# Designing a nanobody against a DUF4258 domain-containing protein

The target is a DUF4258 domain-containing protein from Actinomycetes.

Target sequence: MRIHLGLVTATPSVERKLRSKHRGLTLADVRAAIQWPAVCASAWDDHPEYGRRLMAIGNDGRGEIVCYLTPIPYWDEDADTWALRTAWRL

Starting nanobody (both chains are numbered sequentially): QVQLVESGGGLVQAGGSLRLSCTASGRTSHIEGMAWFRQAPGKEREFLATVMWHSGFTYYMDSVKGRFTISRDKGKNTVYLQMDSLKPEDTAVYYCTAYVDDPDAVEYWGQGTQVTVSS

All structures and binding outcomes here are computed, and none comes from an experiment.

## Binder position 59

The first variant combines Y59G in CDR2 with E107Q in CDR3 and is predicted to bind far more weakly. In the starting design, Y59 rests against target A41 and I57, while E107 forms a salt bridge with target R23. The variant gives up both ring and charge and cannot be placed reliably, so either loss could be responsible.

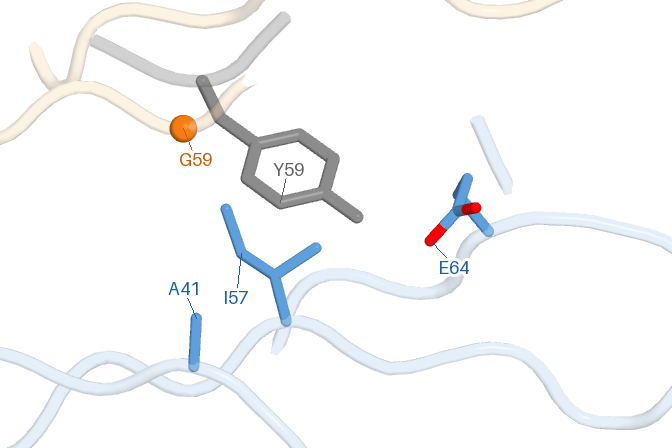
Y59G beside target A41, I57 and E64, with the old side chain gray, the new one orange and target residues blue. In every panel, a dashed line is a polar contact in that particular model; some don't hold up in repeat predictions, and the text doesn't count them.

Y59E alone is predicted to diminish binding sharply, again leaving no dependable pose. A charged carboxylate is probably a poor substitute for a ring lying against the target's nonpolar A41 and I57.

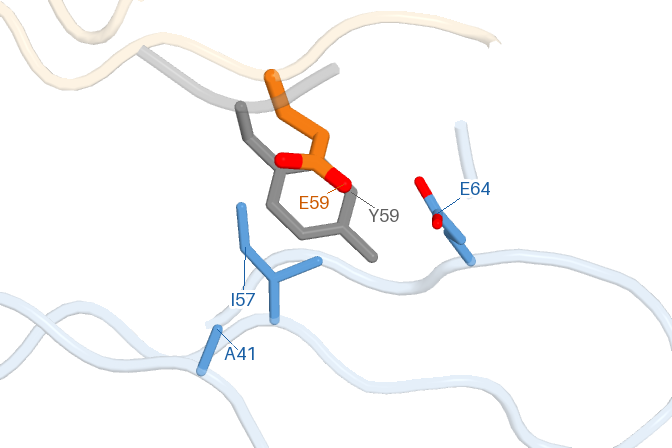
Y59E with target A41, I57 and E64.

## CDR2 and the target's strands

With S55I in CDR2 and Y99A and D104Y in CDR3, the modelled interface improves. Binder position 55 trades a hydrogen bond to target D45 for packing against D45 and M55. A99 keeps the tyrosine's contact with target W88 but loses V66 and L90, and Y104 finds no lasting partner. Added nonpolar packing at 55 may help, though no mutation is isolated. This becomes the current lead.

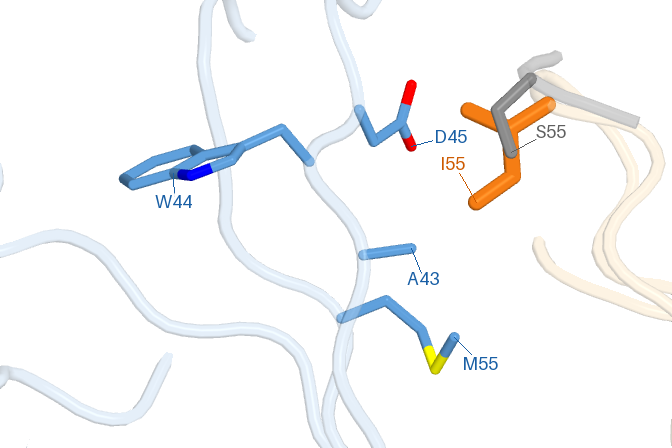
S55I among target A43, W44, D45 and M55.

H54Y with F57V is predicted to destabilize the complex severely. In the current lead, H54 hydrogen-bonds to target H47, and F57 lies against target M55 and I57. The variant's position is uncertain, but tyrosine may be too bulky at one site or valine too small at the other.

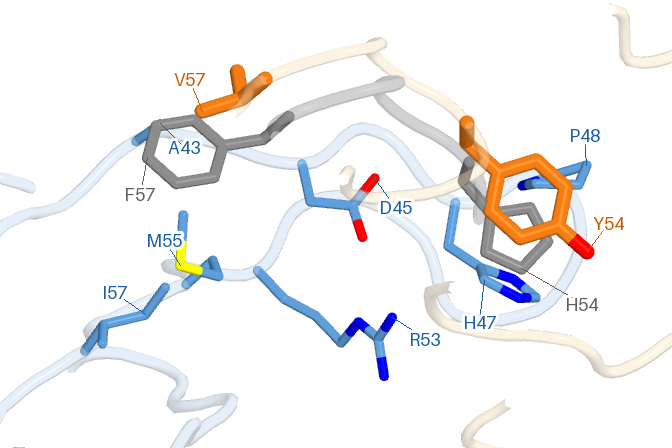
H54Y and F57V near target D45, H47, M55 and I57.

G33N in CDR1 plus Y59I is expected to give a much weaker binder, with no credible placement. Binder G33 only grazes target W88, whereas Y59 now packs against target I57 and E64 and hydrogen-bonds to E64. Isoleucine is nonpolar but cannot make that bond.

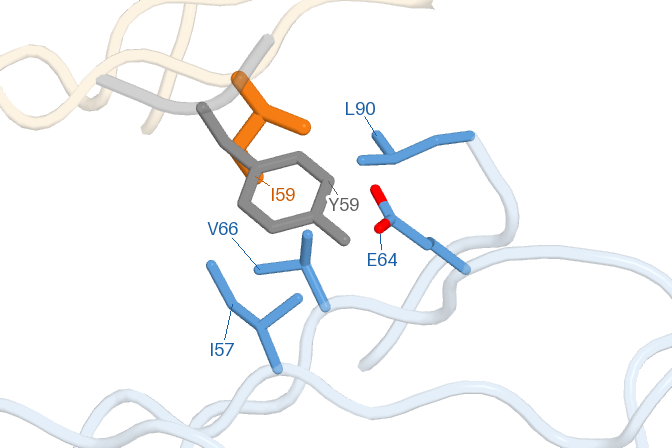
Y59I with target I57, E64, V66 and L90.

Y59N by itself is also predicted to bind far more weakly, and its pose is unresolved. Asparagine can hydrogen-bond, but it is short and has no ring. Taken together, the variants at binder position 59 suggest that tyrosine's reach and broad face both matter.

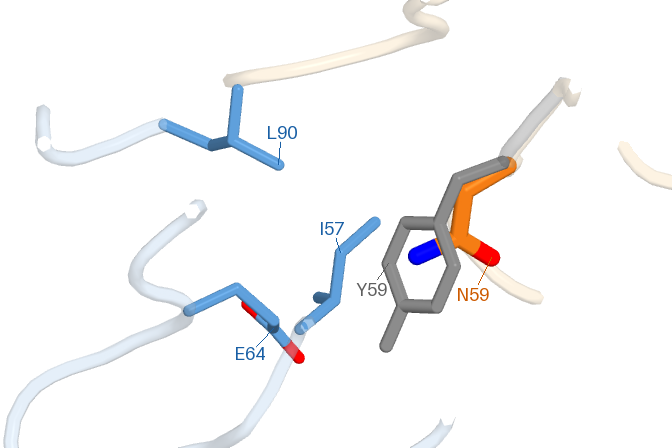
Y59N, overlaid on the earlier design's pose, near target I57, E64 and L90.

## CDR1 and CDR2 around target R53 and D45

When E32D, T50I and F57Y come together, the modelled interface deteriorates badly. In the current lead, E32 forms a salt bridge with target R53 and leans on Y68 and W88, while T50 touches target L90. Aspartate may be too short to do the same job, but without a trustworthy pose its effect cannot be separated from the added bulk at 50 or hydroxyl at 57.

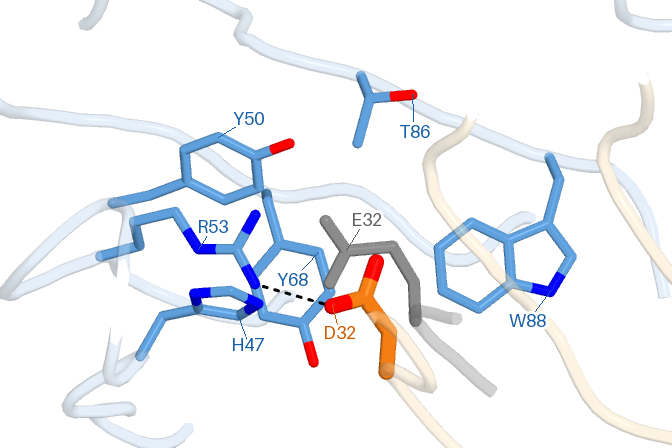
E32D among target R53, Y68 and W88.

H54N with A105S in CDR3 is predicted to boost binding greatly. H54 bonded to target H47; N54 still touches H47 but hydrogen-bonds to D45 and the backbone of D46. A compact amide, able to donate and accept hydrogen bonds, seems well suited to this strand. Binder position 105 has no persistent contact before or after, which points to N54 without proving it. Both mutations join the current lead.

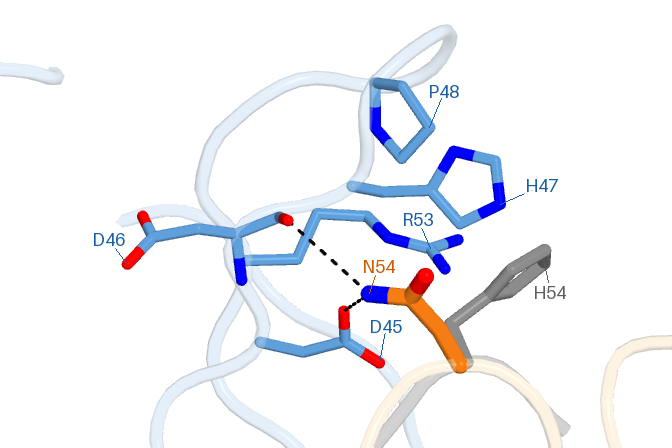
H54N beside target D45, D46 and H47.

The variant carrying N54D, I55F and E107N is expected to be a far weaker binder and has no clear pose. Aspartate would replace N54's hydrogen-bond donor with a negative charge beside target D45. Phenylalanine also enlarges the neighbor that packs on D45, and N107 cannot form the salt bridge to target R23.

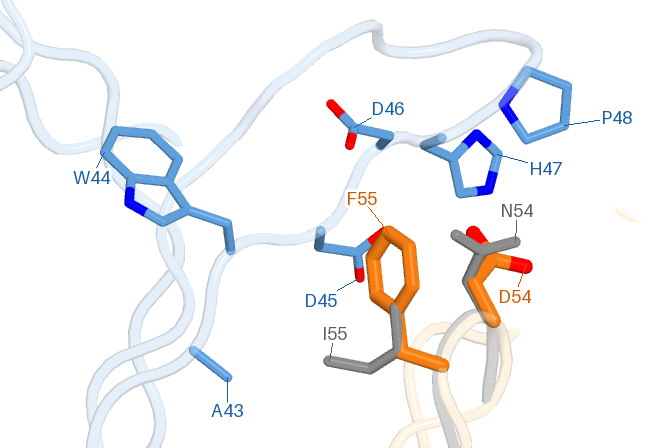
I55F and N54D, overlaid on the earlier design's pose, near target D45, D46 and H47.

## CDR3 and target K17 to R23

Combining T50K, V106D and E107W is predicted to destabilize the complex heavily, leaving the binder's placement in doubt. Lysine would bring charge to target L90, aspartate would replace the valine packed against target K21 and H22, and tryptophan cannot pair ionically with R23. Any of these could be costly.

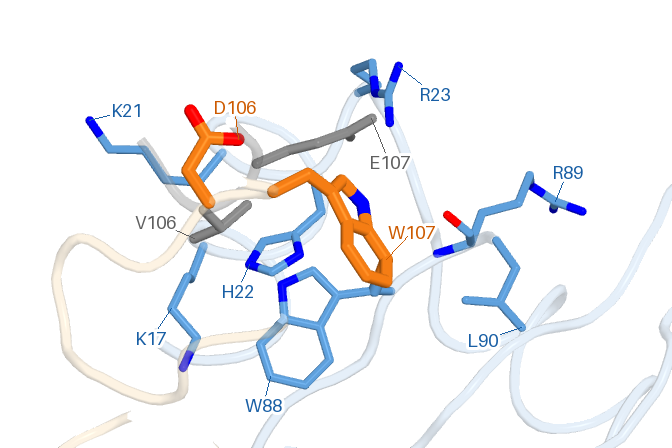
V106D and E107W near target K21, H22 and R23.

V106G alone is predicted to bind more tightly. Glycine gives up nearly all of valine's contact with target K21 and H22, but other binder residues gain: D102 forms a salt bridge with target K17, H30 meets Y50, and Y59 hydrogen-bonds to E64. Although binder D101 loses target Y50, removing the side chain may let CDR3 settle more favorably. This variant becomes the current lead.

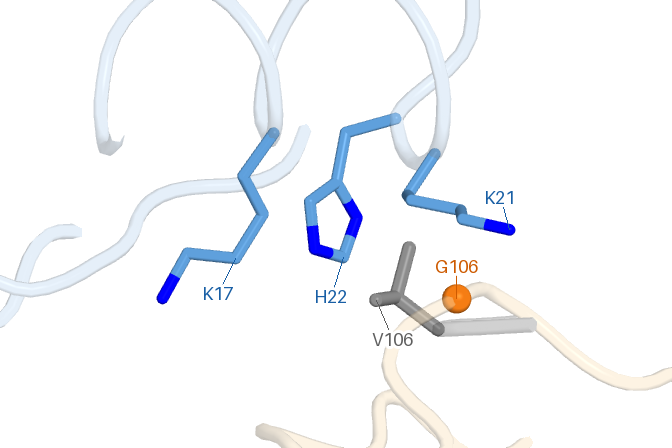
V106G with target K17, K21 and H22.

G33R with D102Y is predicted to diminish binding. R33 reaches target L90, and Y102 packs against target Y50 in place of the salt bridge to K17. The new packing may not repay the lost charge pair, though arginine could also be at fault.

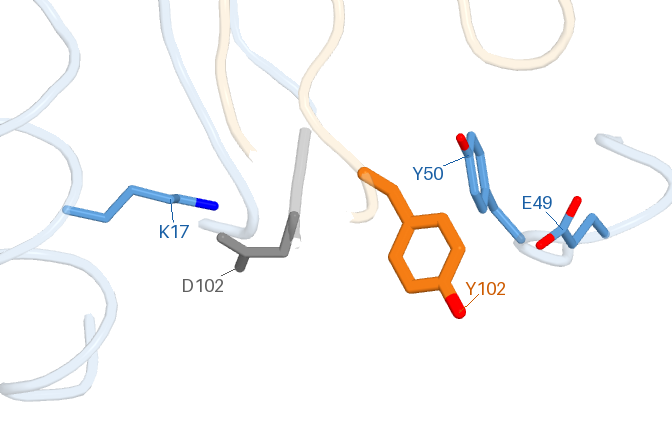
D102Y near target K17, E49 and Y50.

## The three loops across the target's face

With N54Q, F57W and G106W, the modelled interface deteriorates greatly. Q54 still touches target D45 and H47 but loses both of asparagine's hydrogen bonds. W57 keeps phenylalanine's partners, and W106 spreads over target K21, H22, R23 and W88, while binder D102 loses its bridge to K17. Extra contact evidently need not compensate for displaced polar interactions.

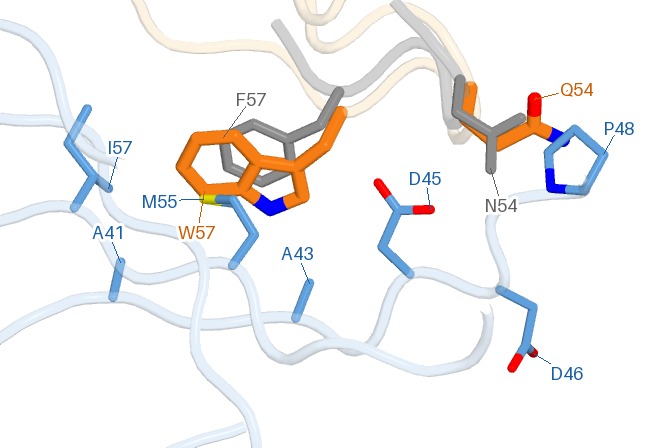
N54Q and F57W near target D45, D46, M55 and I57.

E32R, G33P and A99P together are expected to make a much weaker binder. R32 gains a salt bridge to target D45 but puts a positive charge beside R53, glutamate's former partner. Both prolines touch target W88. Charge repulsion and constrained loop backbones are each plausible causes.

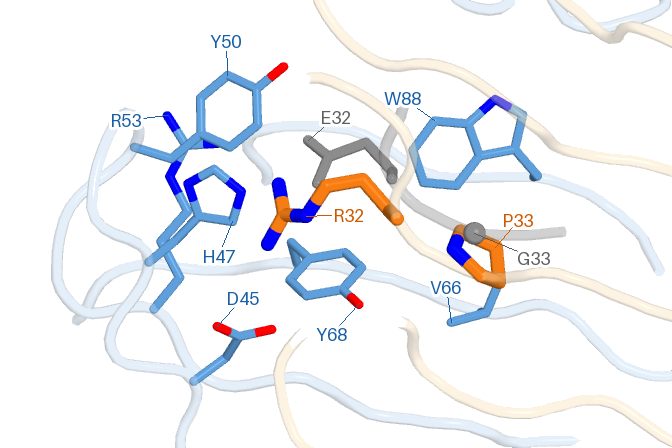
E32R and G33P among target D45, R53, Y68 and W88.

The combination of E32K, G33R and F57Q is predicted to bind far more weakly, and no reliable arrangement emerges. It again reverses the charge facing target R53, and it swaps the ring covering target M55 and I57 for a polar amide.

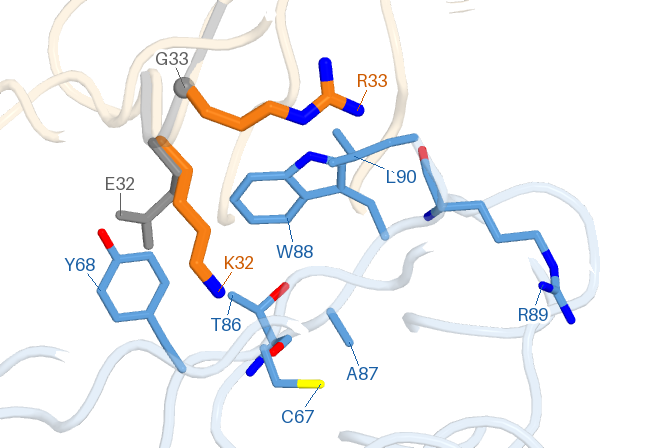
E32K and G33R, overlaid on the earlier design's pose, near target Y68, W88 and L90.

G33D, I55L and D102E are predicted to diminish binding steeply. L55 loses isoleucine's contact with target D45, E102 merely brushes target Y50 instead of pairing with K17, and D33 has no consistent partner. Two of these mutations look conservative, yet neither preserves its interaction, possibly because the whole binder shifts.

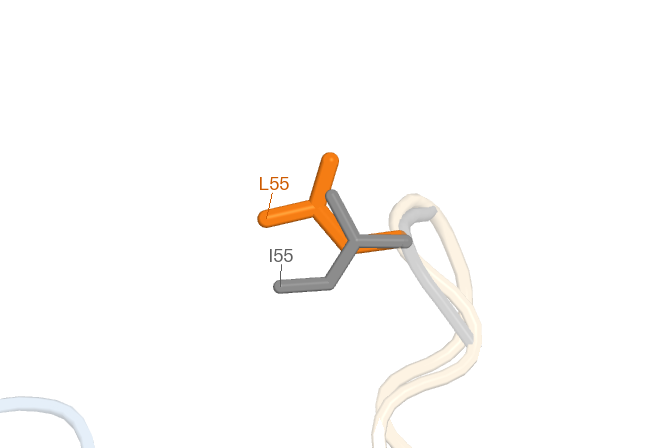
I55L, with the old binder overlaid on the new pose and no target residue close enough to draw.

G33N with D101N is predicted to destabilize the complex. N33 just reaches target L90, while N101 lies against target Y50 and gives up aspartate's salt bridge to K17. Losing that charge is a plausible cause, although every variant that replaces binder G33 also falls behind.

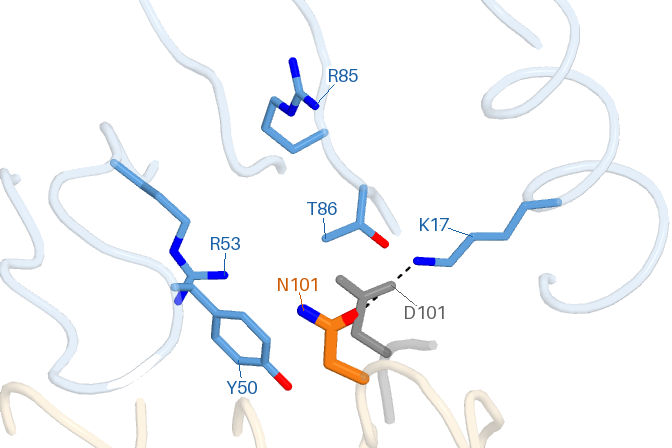
D101N near target K17, Y50 and R53.

## What the target asks of a binder

The best design overall carries H54N, S55I, Y99A, D104Y, A105S and V106G. It has a confidently modelled interface and is predicted to bind far more tightly than the starting nanobody.

Final sequence: QVQLVESGGGLVQAGGSLRLSCTASGRTSHIEGMAWFRQAPGKEREFLATVMWNIGFTYYMDSVKGRFTISRDKGKNTVYLQMDSLKPEDTAVYYCTAAVDDPYSGEYWGQGTQVTVSS

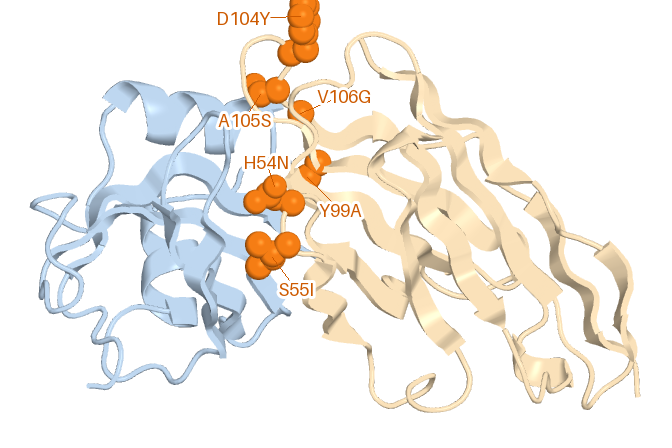
The final complex, with the target pale blue, the binder pale orange and side chains that differ from the start as orange spheres.

The predictions favor acidic binder residues opposite the target's positive charges: E32 for R53, D101 and D102 for K17, and E107 for R23. In CDR2 they favor a short, neutral amide at 54 to bond with target D45 and D46, isoleucine at 55, phenylalanine at 57 over target M55 and I57, and tyrosine at 59 against target I57 and E64. Binder F37, F47 and T50 surround target L90, while M52 and A99 pack against target W88. Glycine is preferred at binder positions 33 and 106.

The predictions argue against shrinking the rings at 57 and 59, neutralizing or reversing the acids, and adding bulk at 33, 54 or 106. Support is firmest for Y59 and G106, where single mutations were compared; the other preferences are inferred from combined mutations and modelled contacts.